Q: The target is a PIN domain-containing protein from Thermoplasmatales, with this sequence: MEKKYLIDGASLIKIFLIKPDSAIDFIENSCIIESCYSEIGDLISNRCSMEEAEDEKARITSLGDDLIDILKSVEIVPVLWDDFKTMLNIAIYKKLNFKEVSYLWAAKENKLILITDSQRISKAAVELDITAKTVEDI

The starting binder is this nanobody: QVQLVETGGGLVQPGGSLRLSCTASGFTLSSSSTTWYRQAPGKQRELVAVIRFISGSTNYTDSVRGRFTISRDNTKNMVYLQMNSLKPEDTAVYYCNVAFPPSWGQGTQVTVSS

Predicted complex (target, then binder):
């Protein structure tokens, strides 16, 4: 099945929060890149470490388990080592970090619509002829 | 808005059974994991059981494992907690919770006493 979207970690979480009844169908038509795992892992671990109440820690941990299940079900598109120099030049020229470039490059190489709320990524996407949308746009 | 309603609480003798139900309006319970929590007087709310929406797997806190069963009926949009071999220590207000979007019910009282 050909995929249509590339979604970043924050947007993956957001679609389940604001569009829960359609989120599964959406992610079946979507891809992530491998760094999405660490994005989501950091979000959960940081949120849990800031929390003092044990029932809230349990809720956040359970949310993390759900996100693991979601991530196991989403196709991963590779960001290849062979592209490293090209991506580094884009990162330097556009003043982006390497995670931001990784999403842009993966979307361009695989002809995917990038789903992100990042204004930095969206601005760069326009300049690189990559279609970017927010979760609200879908 | 998402509205969750717990039913099935009541007074029961030790060793007895109860079945709690969680229903939702404005939301399909199979679209999110459903968790039962309980809060005993003077205690923090604690996780009791969870049913995961993607895998369907279940998990339980140690004190109820083997006695309580969480299940889901997608055709009725309901999640249940079957509570067997009830003990006085199970006395609490029981809440259902969904994570996506975050929502809580108002709770149902379970009292286990002779």
């Amino acid at each position: 099945m050909e995929k249509k979207y590339l979604i970043d970690g924050a947007s993956l979480i957001k679609i389940f929060l604001i569009k829960p009844d359609s989120a599964i169908d959406f992610i079946e038509n979507s891809c992530i890149i491998e760094s999405c795992y660490s994005e989501i892992g950091d979000l959960i671990s940081n949120r849990c470490s800031m929390e003092e109440a044990e029932d809230e820690k349990a809720r956040i941990t359970s949310l993390g388990d759900d996100l693991i299940d979601i991530l196991k079900s989403v196709e991963i598109v590779p960001v290849l080592w062979d592209d490293f120099k090209t991506m580094l030049n884009i990162a330097i020229y556009k003043k982006l970090n390497f995670k931001e470039v990784s999403y842009l490059w993966a979307a361009k190489e695989n002809k995917l619509i990038l789903i992100t709320d990042s204004q930095r990524i969206s601005k760069a996407a326009v300049e690189l002829d990559i279609t970017a949308k927010t979760v609200e746009d879908i | 808005q998402v509205q969750l309603v717990e039913t099935g609480g009541g007074l029961v003798q030790p060793g007895g059974s109860l079945r709690l139900s969680c229903t939702a309006s404005g939301f399909t319970l199979s679209s999110s994991s459903t968790t039962w929590y309980r809060q005993a007087p003077g205690k923090q709310r604690e996780l009791v059981a969870v049913i995961r929406f993607i895998s369907g797997s279940t998990n339980y806190t140690d004190s109820v494992r083997g006695r309580f069963t969480i299940s889901r009926d997608n055709t009725k949009n309901m999640v249940y907690l079957q509570m067997n071999s009830l003990k006085p220590e199970d006395t609490a207000v029981y809440y259902c919770n969904v994570a996506f979007p975050p929502s809580w019910g108002q709770g149902t009282q379970v009292t286990v006493s002779s």

Where do they meet?

A: At a mostly helical site, where a hydrophobic patch (F16, L17, I24, L63, I70) is bordered by acidic residues, R59, and a loop carrying P20 and D21. All structures and binding effects here are computed rather than measured, and may be mistaken. Numbering runs sequentially along each chain, without an antibody scheme. Each candidate is made from the template, the best binder so far.

Q: What does S31N+R52N do?

A: It is predicted to be harmful. In the template, CDR1's S31 hydrogen-bonds to target D21, while CDR2's R52 hydrogen-bonds to target S62 and forms salt bridges with D65 and D66. Asparagine lacks arginine's reach and charge, a plausible loss beside these acids. However, the candidate cannot be placed reliably, and either edit could be responsible.

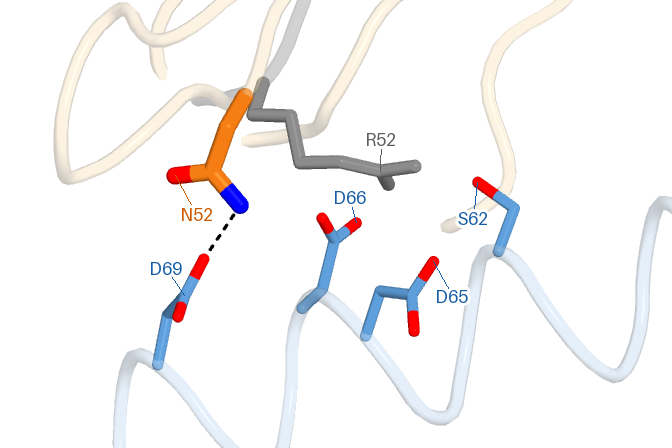
R52N, with the old side chain gray, the new one orange, and target S62, D65, D66 and D69 blue. Here and below, any dashes link polar atoms that lie close in one sampled model; the description keeps to bonds found in a majority of the models.

Q: And S31T by itself?

A: It scores below the template. Threonine keeps the hydroxyl that serine offers to target D21 but adds a methyl group near the backbone. That branch might misalign the hydrogen bond, though the new pose is too uncertain to tell.

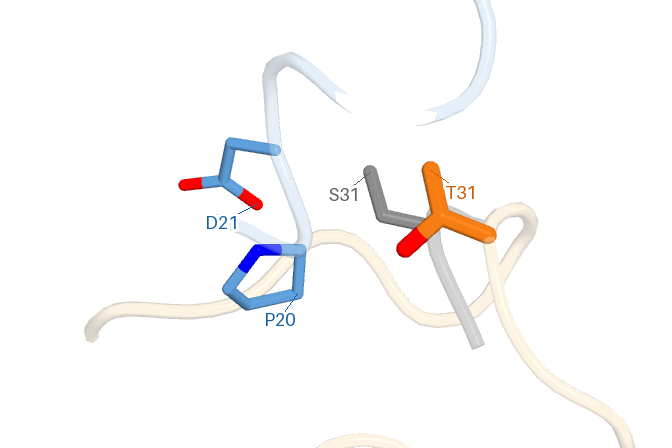
S31T beside target P20 and D21.

Q: How about S33P+I54T?

A: This pair is expected to reduce affinity. Binder S33 hydrogen-bonds to target D66, and binder I54 rests against target I24, D69 and I70. Proline removes a hydroxyl and constrains CDR1, while threonine gives CDR2 less hydrophobic surface. Without a dependable model of the complex, both remain possible causes.

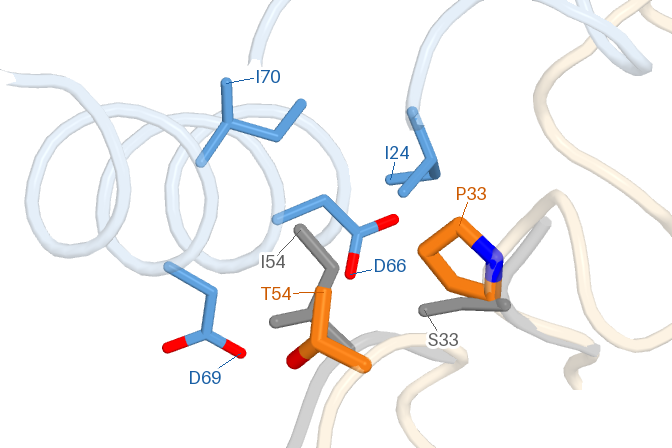
S33P+I54T laid onto the earlier pose, with target I24, D66, D69 and I70.

Q: What happens with S33I+F100S?

A: It is predicted to bind more weakly. Isoleucine's side chain cannot replace serine's hydrogen bond to target D66. In CDR3, a small polar residue replaces the ring that lies against target F16, L17 and L63. Either loss could matter, and the new contacts are unresolved.

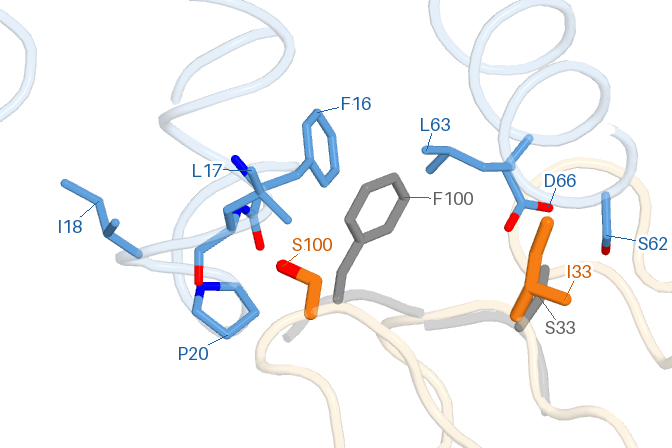
S33I+F100S laid onto the earlier pose, near target F16, L17, L63 and D66.

Q: And F100V alone?

A: It is predicted to be harmful, with no trustworthy placement. Valine is still hydrophobic, but probably too short to span target F16, L17 and L63 as phenylalanine does.

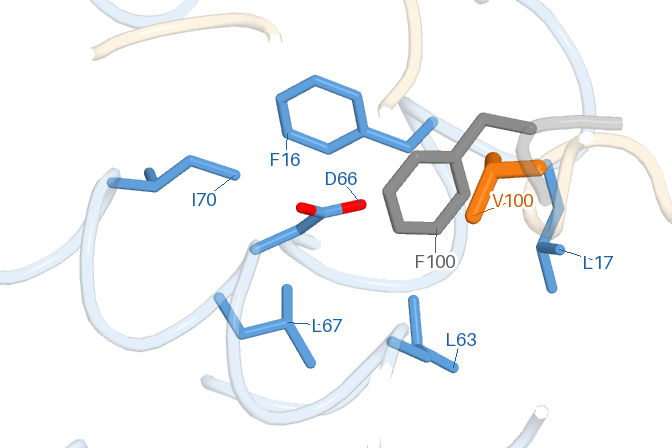
F100V among target F16, L17, L63, L67 and I70.

Q: What about S31A+I54L?

A: The candidate scores below the template. Alanine gives up the hydroxyl that bonds to target D21. Leucine matches isoleucine's size but branches differently, which might fit less well against target I24 and I70. The geometry is uncertain, and the two effects cannot be separated.

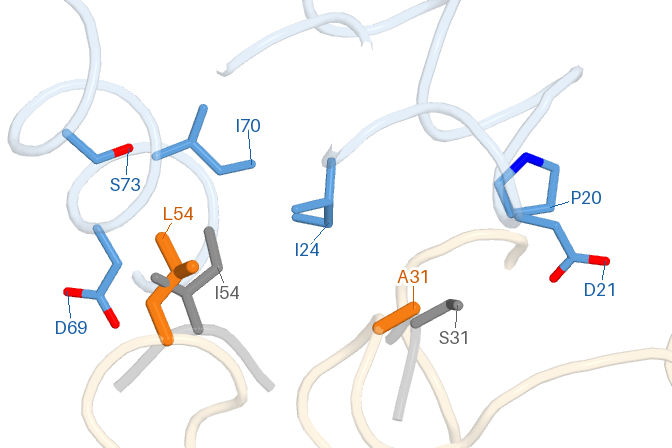
S31A+I54L with target P20, D21, I24, D69 and I70.

Q: How does S55T fare?

A: It is expected to reduce affinity. S55, in CDR2, hydrogen-bonds to target D69. Threonine could in principle do the same, so the known contact does not explain the result, and no clear pose emerges.

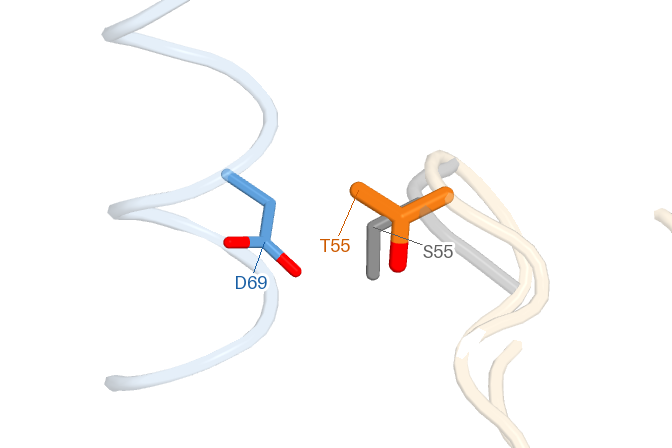
S55T next to target D69.

Q: And S31P+F100L?

A: Weaker binding is predicted. Proline removes the hydroxyl facing target D21 and restricts the loop, while leucine offers target F16, L17 and L63 no flat aromatic face. These are inferences from the template, since the candidate's own position is in doubt.

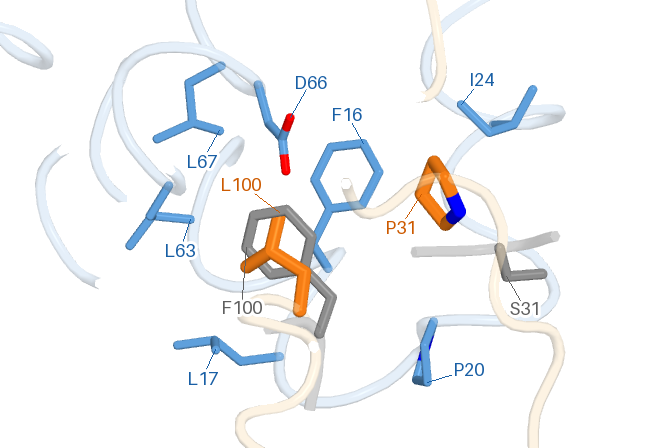
S31P+F100L near target F16, L17, P20, I24 and L63.

Q: What does I54H do?

A: It is predicted to be harmful. A polar ring replaces the aliphatic side chain lying against target I24, D69 and I70. It may match that largely hydrophobic spot poorly, although its placement is unreliable.

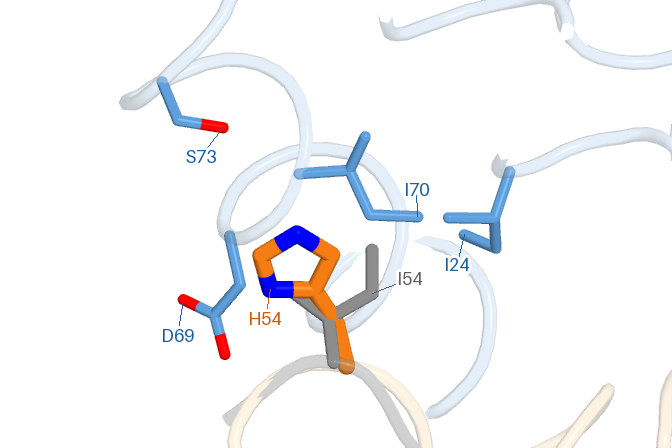
I54H with target I24, D69, I70 and S73.

Q: How about S33D+T35L?

A: It scores below the template, which is still the starting nanobody. Aspartate puts a negative charge where serine bonds to target D66, so repulsion is plausible. Binder T35 only grazes target S62, and leucine adds bulk there. No convincing pose is available to distinguish these effects.

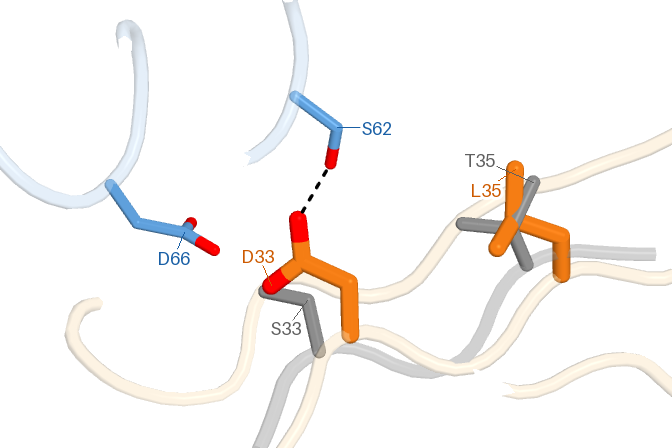
S33D+T35L beside target S62 and D66.

Q: What happens with P101R?

A: It is predicted to be helpful, and becomes the template. In CDR3, proline rests on target P20, whereas arginine only brushes target R59, so direct contact hardly explains the gain. Elsewhere, the backbones of binder T28 and S33 gain hydrogen bonds to target D21 and D66, respectively. Binder R52 trades its bonds to target S62 for one to the D65 backbone, and binder I54 leaves target I24. Replacing proline may let the loops settle differently, and a positive charge may suit this acidic surface.

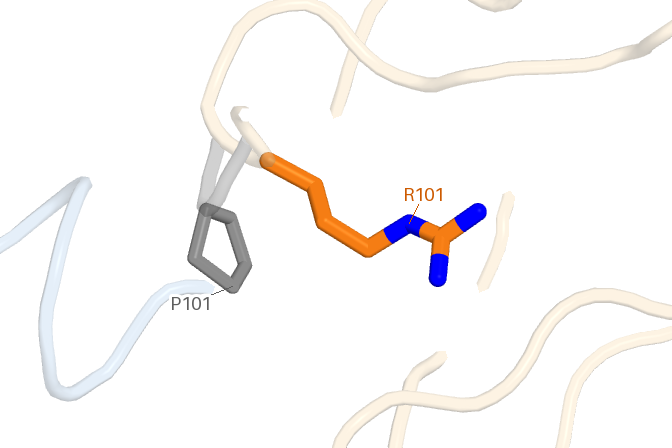
P101R, with the old binder laid onto the new pose and no target residue near enough to draw.

Q: And F53G+P102I?

A: The pair is predicted to be harmless, scoring about level with the template, and is not carried forward. Glycine loses the contacts that binder F53 makes with target F16, I24, D66 and I70. Isoleucine settles against target R59, which proline only skims. Binder V2 replaces F27 against target P20 and binder S31 reaches target I24, while binder F100 leaves target L17 and the T28 backbone bond disappears. Either the F53 ring matters less than its contacts suggest, or the gains offset its loss.

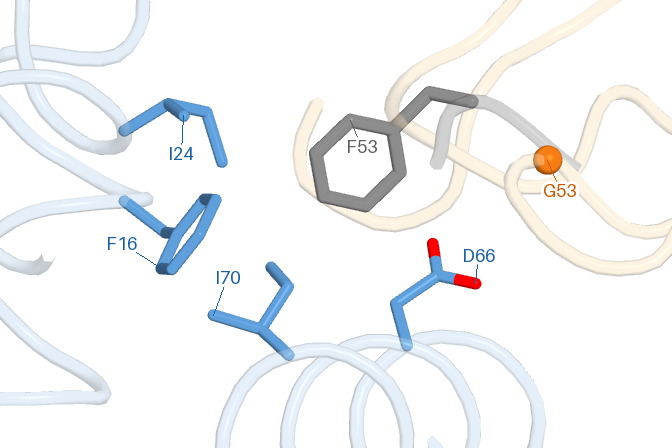
F53G with target F16, I24, D66 and I70.

Q: What about T28Y+S33R?

A: It is predicted to bind far more weakly. Binder T28 and S33 hydrogen-bond to target D21 and D66, respectively, through both backbone and side chain. Much larger residues may prevent that close approach, even though arginine's charge complements aspartate. The candidate has no credible pose, and neither edit can be blamed alone.

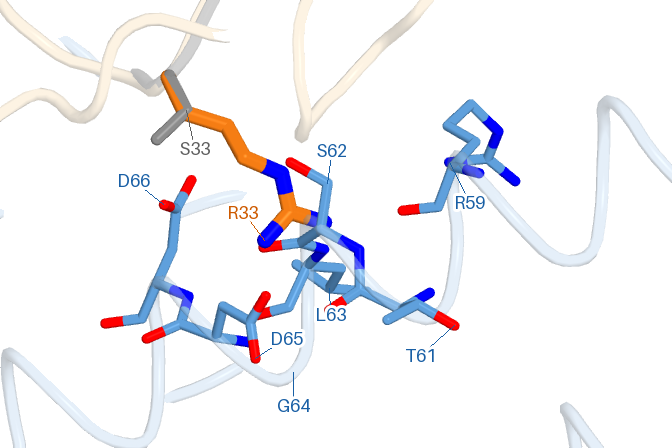
S33R laid onto the earlier pose, near target R59, S62, L63, D65 and D66.

Q: How does N97R+A99S fare?

A: It is expected to enhance affinity, and both CDR3 edits join the template. Asparagine makes only glancing contact with target R59. Arginine lies along that residue, forms a salt bridge with target E56 and hydrogen-bonds to the D55 backbone, which may outweigh having like charges close together. Serine keeps alanine's backbone bond to target R59 and its contacts with S62 and L63, and adds a hydrogen bond to D66. Both edits could contribute.

Contacts also shift in CDR1, where S31 now meets target F16 and bonds to the P20 backbone. Binder T28 gains contact with target P20 but loses its backbone bond to D21, and framework R45 leaves target D55.

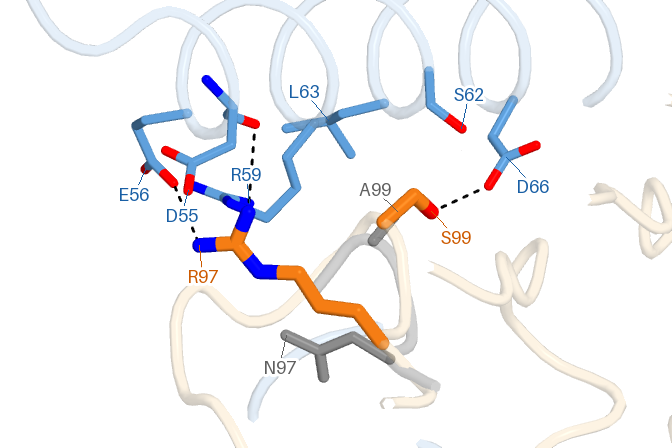
N97R+A99S with target D55, E56, R59, S62, L63 and D66.

Q: What does S31W+S32A do?

A: It scores below the template. Tryptophan lies against target P20, D21 and I24, giving up serine's contact with F16 and its bond to the P20 backbone. Binder position 32 has only marginal contact with target D66 either way. Binder T28 loses its hold on target P20 and D21, and binder F53 leaves target F16, although framework Y37 gains contact with target D55. In this combination, the ring may be displacing useful contacts at the target's loop.

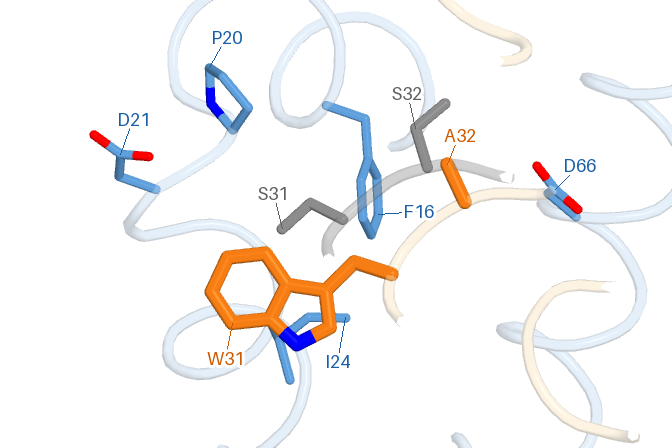
S31W+S32A near target F16, P20, D21, I24 and D66.

Q: And T35V+F53I?

A: That pair is expected to reduce affinity greatly. Valine grazes target S62 just as threonine does, and isoleucine meets target F16, D66 and I70 as phenylalanine does. The only contact lost is between binder T28 and target P20, so the contacts do not account for so large a drop.

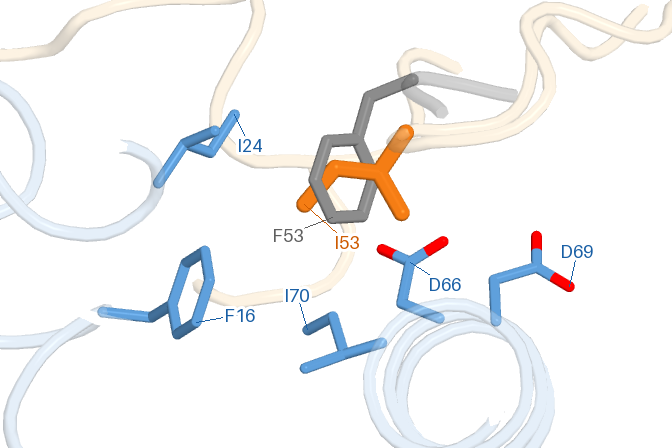
F53I beside target F16, D66, D69 and I70.

Q: What does S31W+T34I do?

A: It is predicted to bind far more tightly, and becomes the template. Here tryptophan keeps serine's contact with target F16 and the bond to the P20 backbone, while extending across I24, L63, D66 and I70. Binder F53 loses contact with target F16. Binder T28 leaves target P20 and bonds to D21 through its backbone instead of its side chain, and framework Y37 meets target D55 and bonds to its backbone.

Binder position 34 has no stable contact with the target before or after. Since tryptophan sits differently in S31W+S32A, T34I may shape CDR1 so that the ring reaches the hydrophobic patch, or S32A may hinder that fit. The credit belongs to the pair.

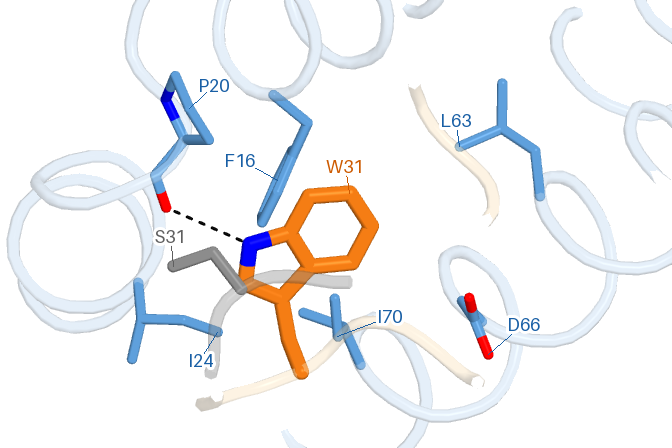
S31W among target F16, P20, I24, L63, D66 and I70.

Q: Which design is best overall?

A: The one carrying S31W+T34I+N97R+A99S+P101R, which scores far above the start and has a confidently predicted interface. Its sequence is: QVQLVETGGGLVQPGGSLRLSCTASGFTLSWSSITWYRQAPGKQRELVAVIRFISGSTNYTDSVRGRFTISRDNTKNMVYLQMNSLKPEDTAVYYCRVSFRPSWGQGTQVTVSS

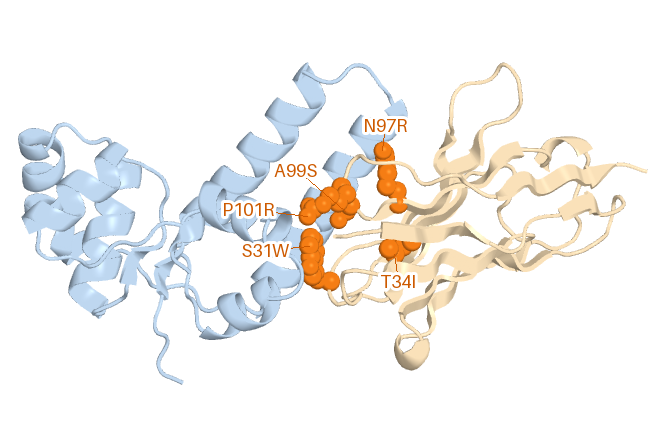
The whole final complex, with the target pale blue, the binder pale orange, and the side chains of S31W+T34I+N97R+A99S+P101R as orange spheres.

Q: What does this target want from a binder?

A: The predictions favor covering its hydrophobic patch while bonding to the acids around it. A large aromatic at binder position 31, accompanied by I34, provides the cover, and aliphatic I54 lies against target D69 and I70. Small hydroxyl side chains at binder positions 33 and 99 suit target D66. Long, positive side chains at 52 and 97 pair with target D69 and E56, respectively. Arginine is also favored over proline at 101, where it finally bonds to the backbone of target L17, while neighboring F100 ends up against target P20. Framework Y37 and W104 extend the interface to target D55.

The predictions disfavor shrinking binder F100, putting a polar residue at 54, or swapping serine for threonine at 31 or 55, at least in the starting nanobody. Bulk, charge or proline at 33 also looks unfavorable, though that evidence comes only from paired edits.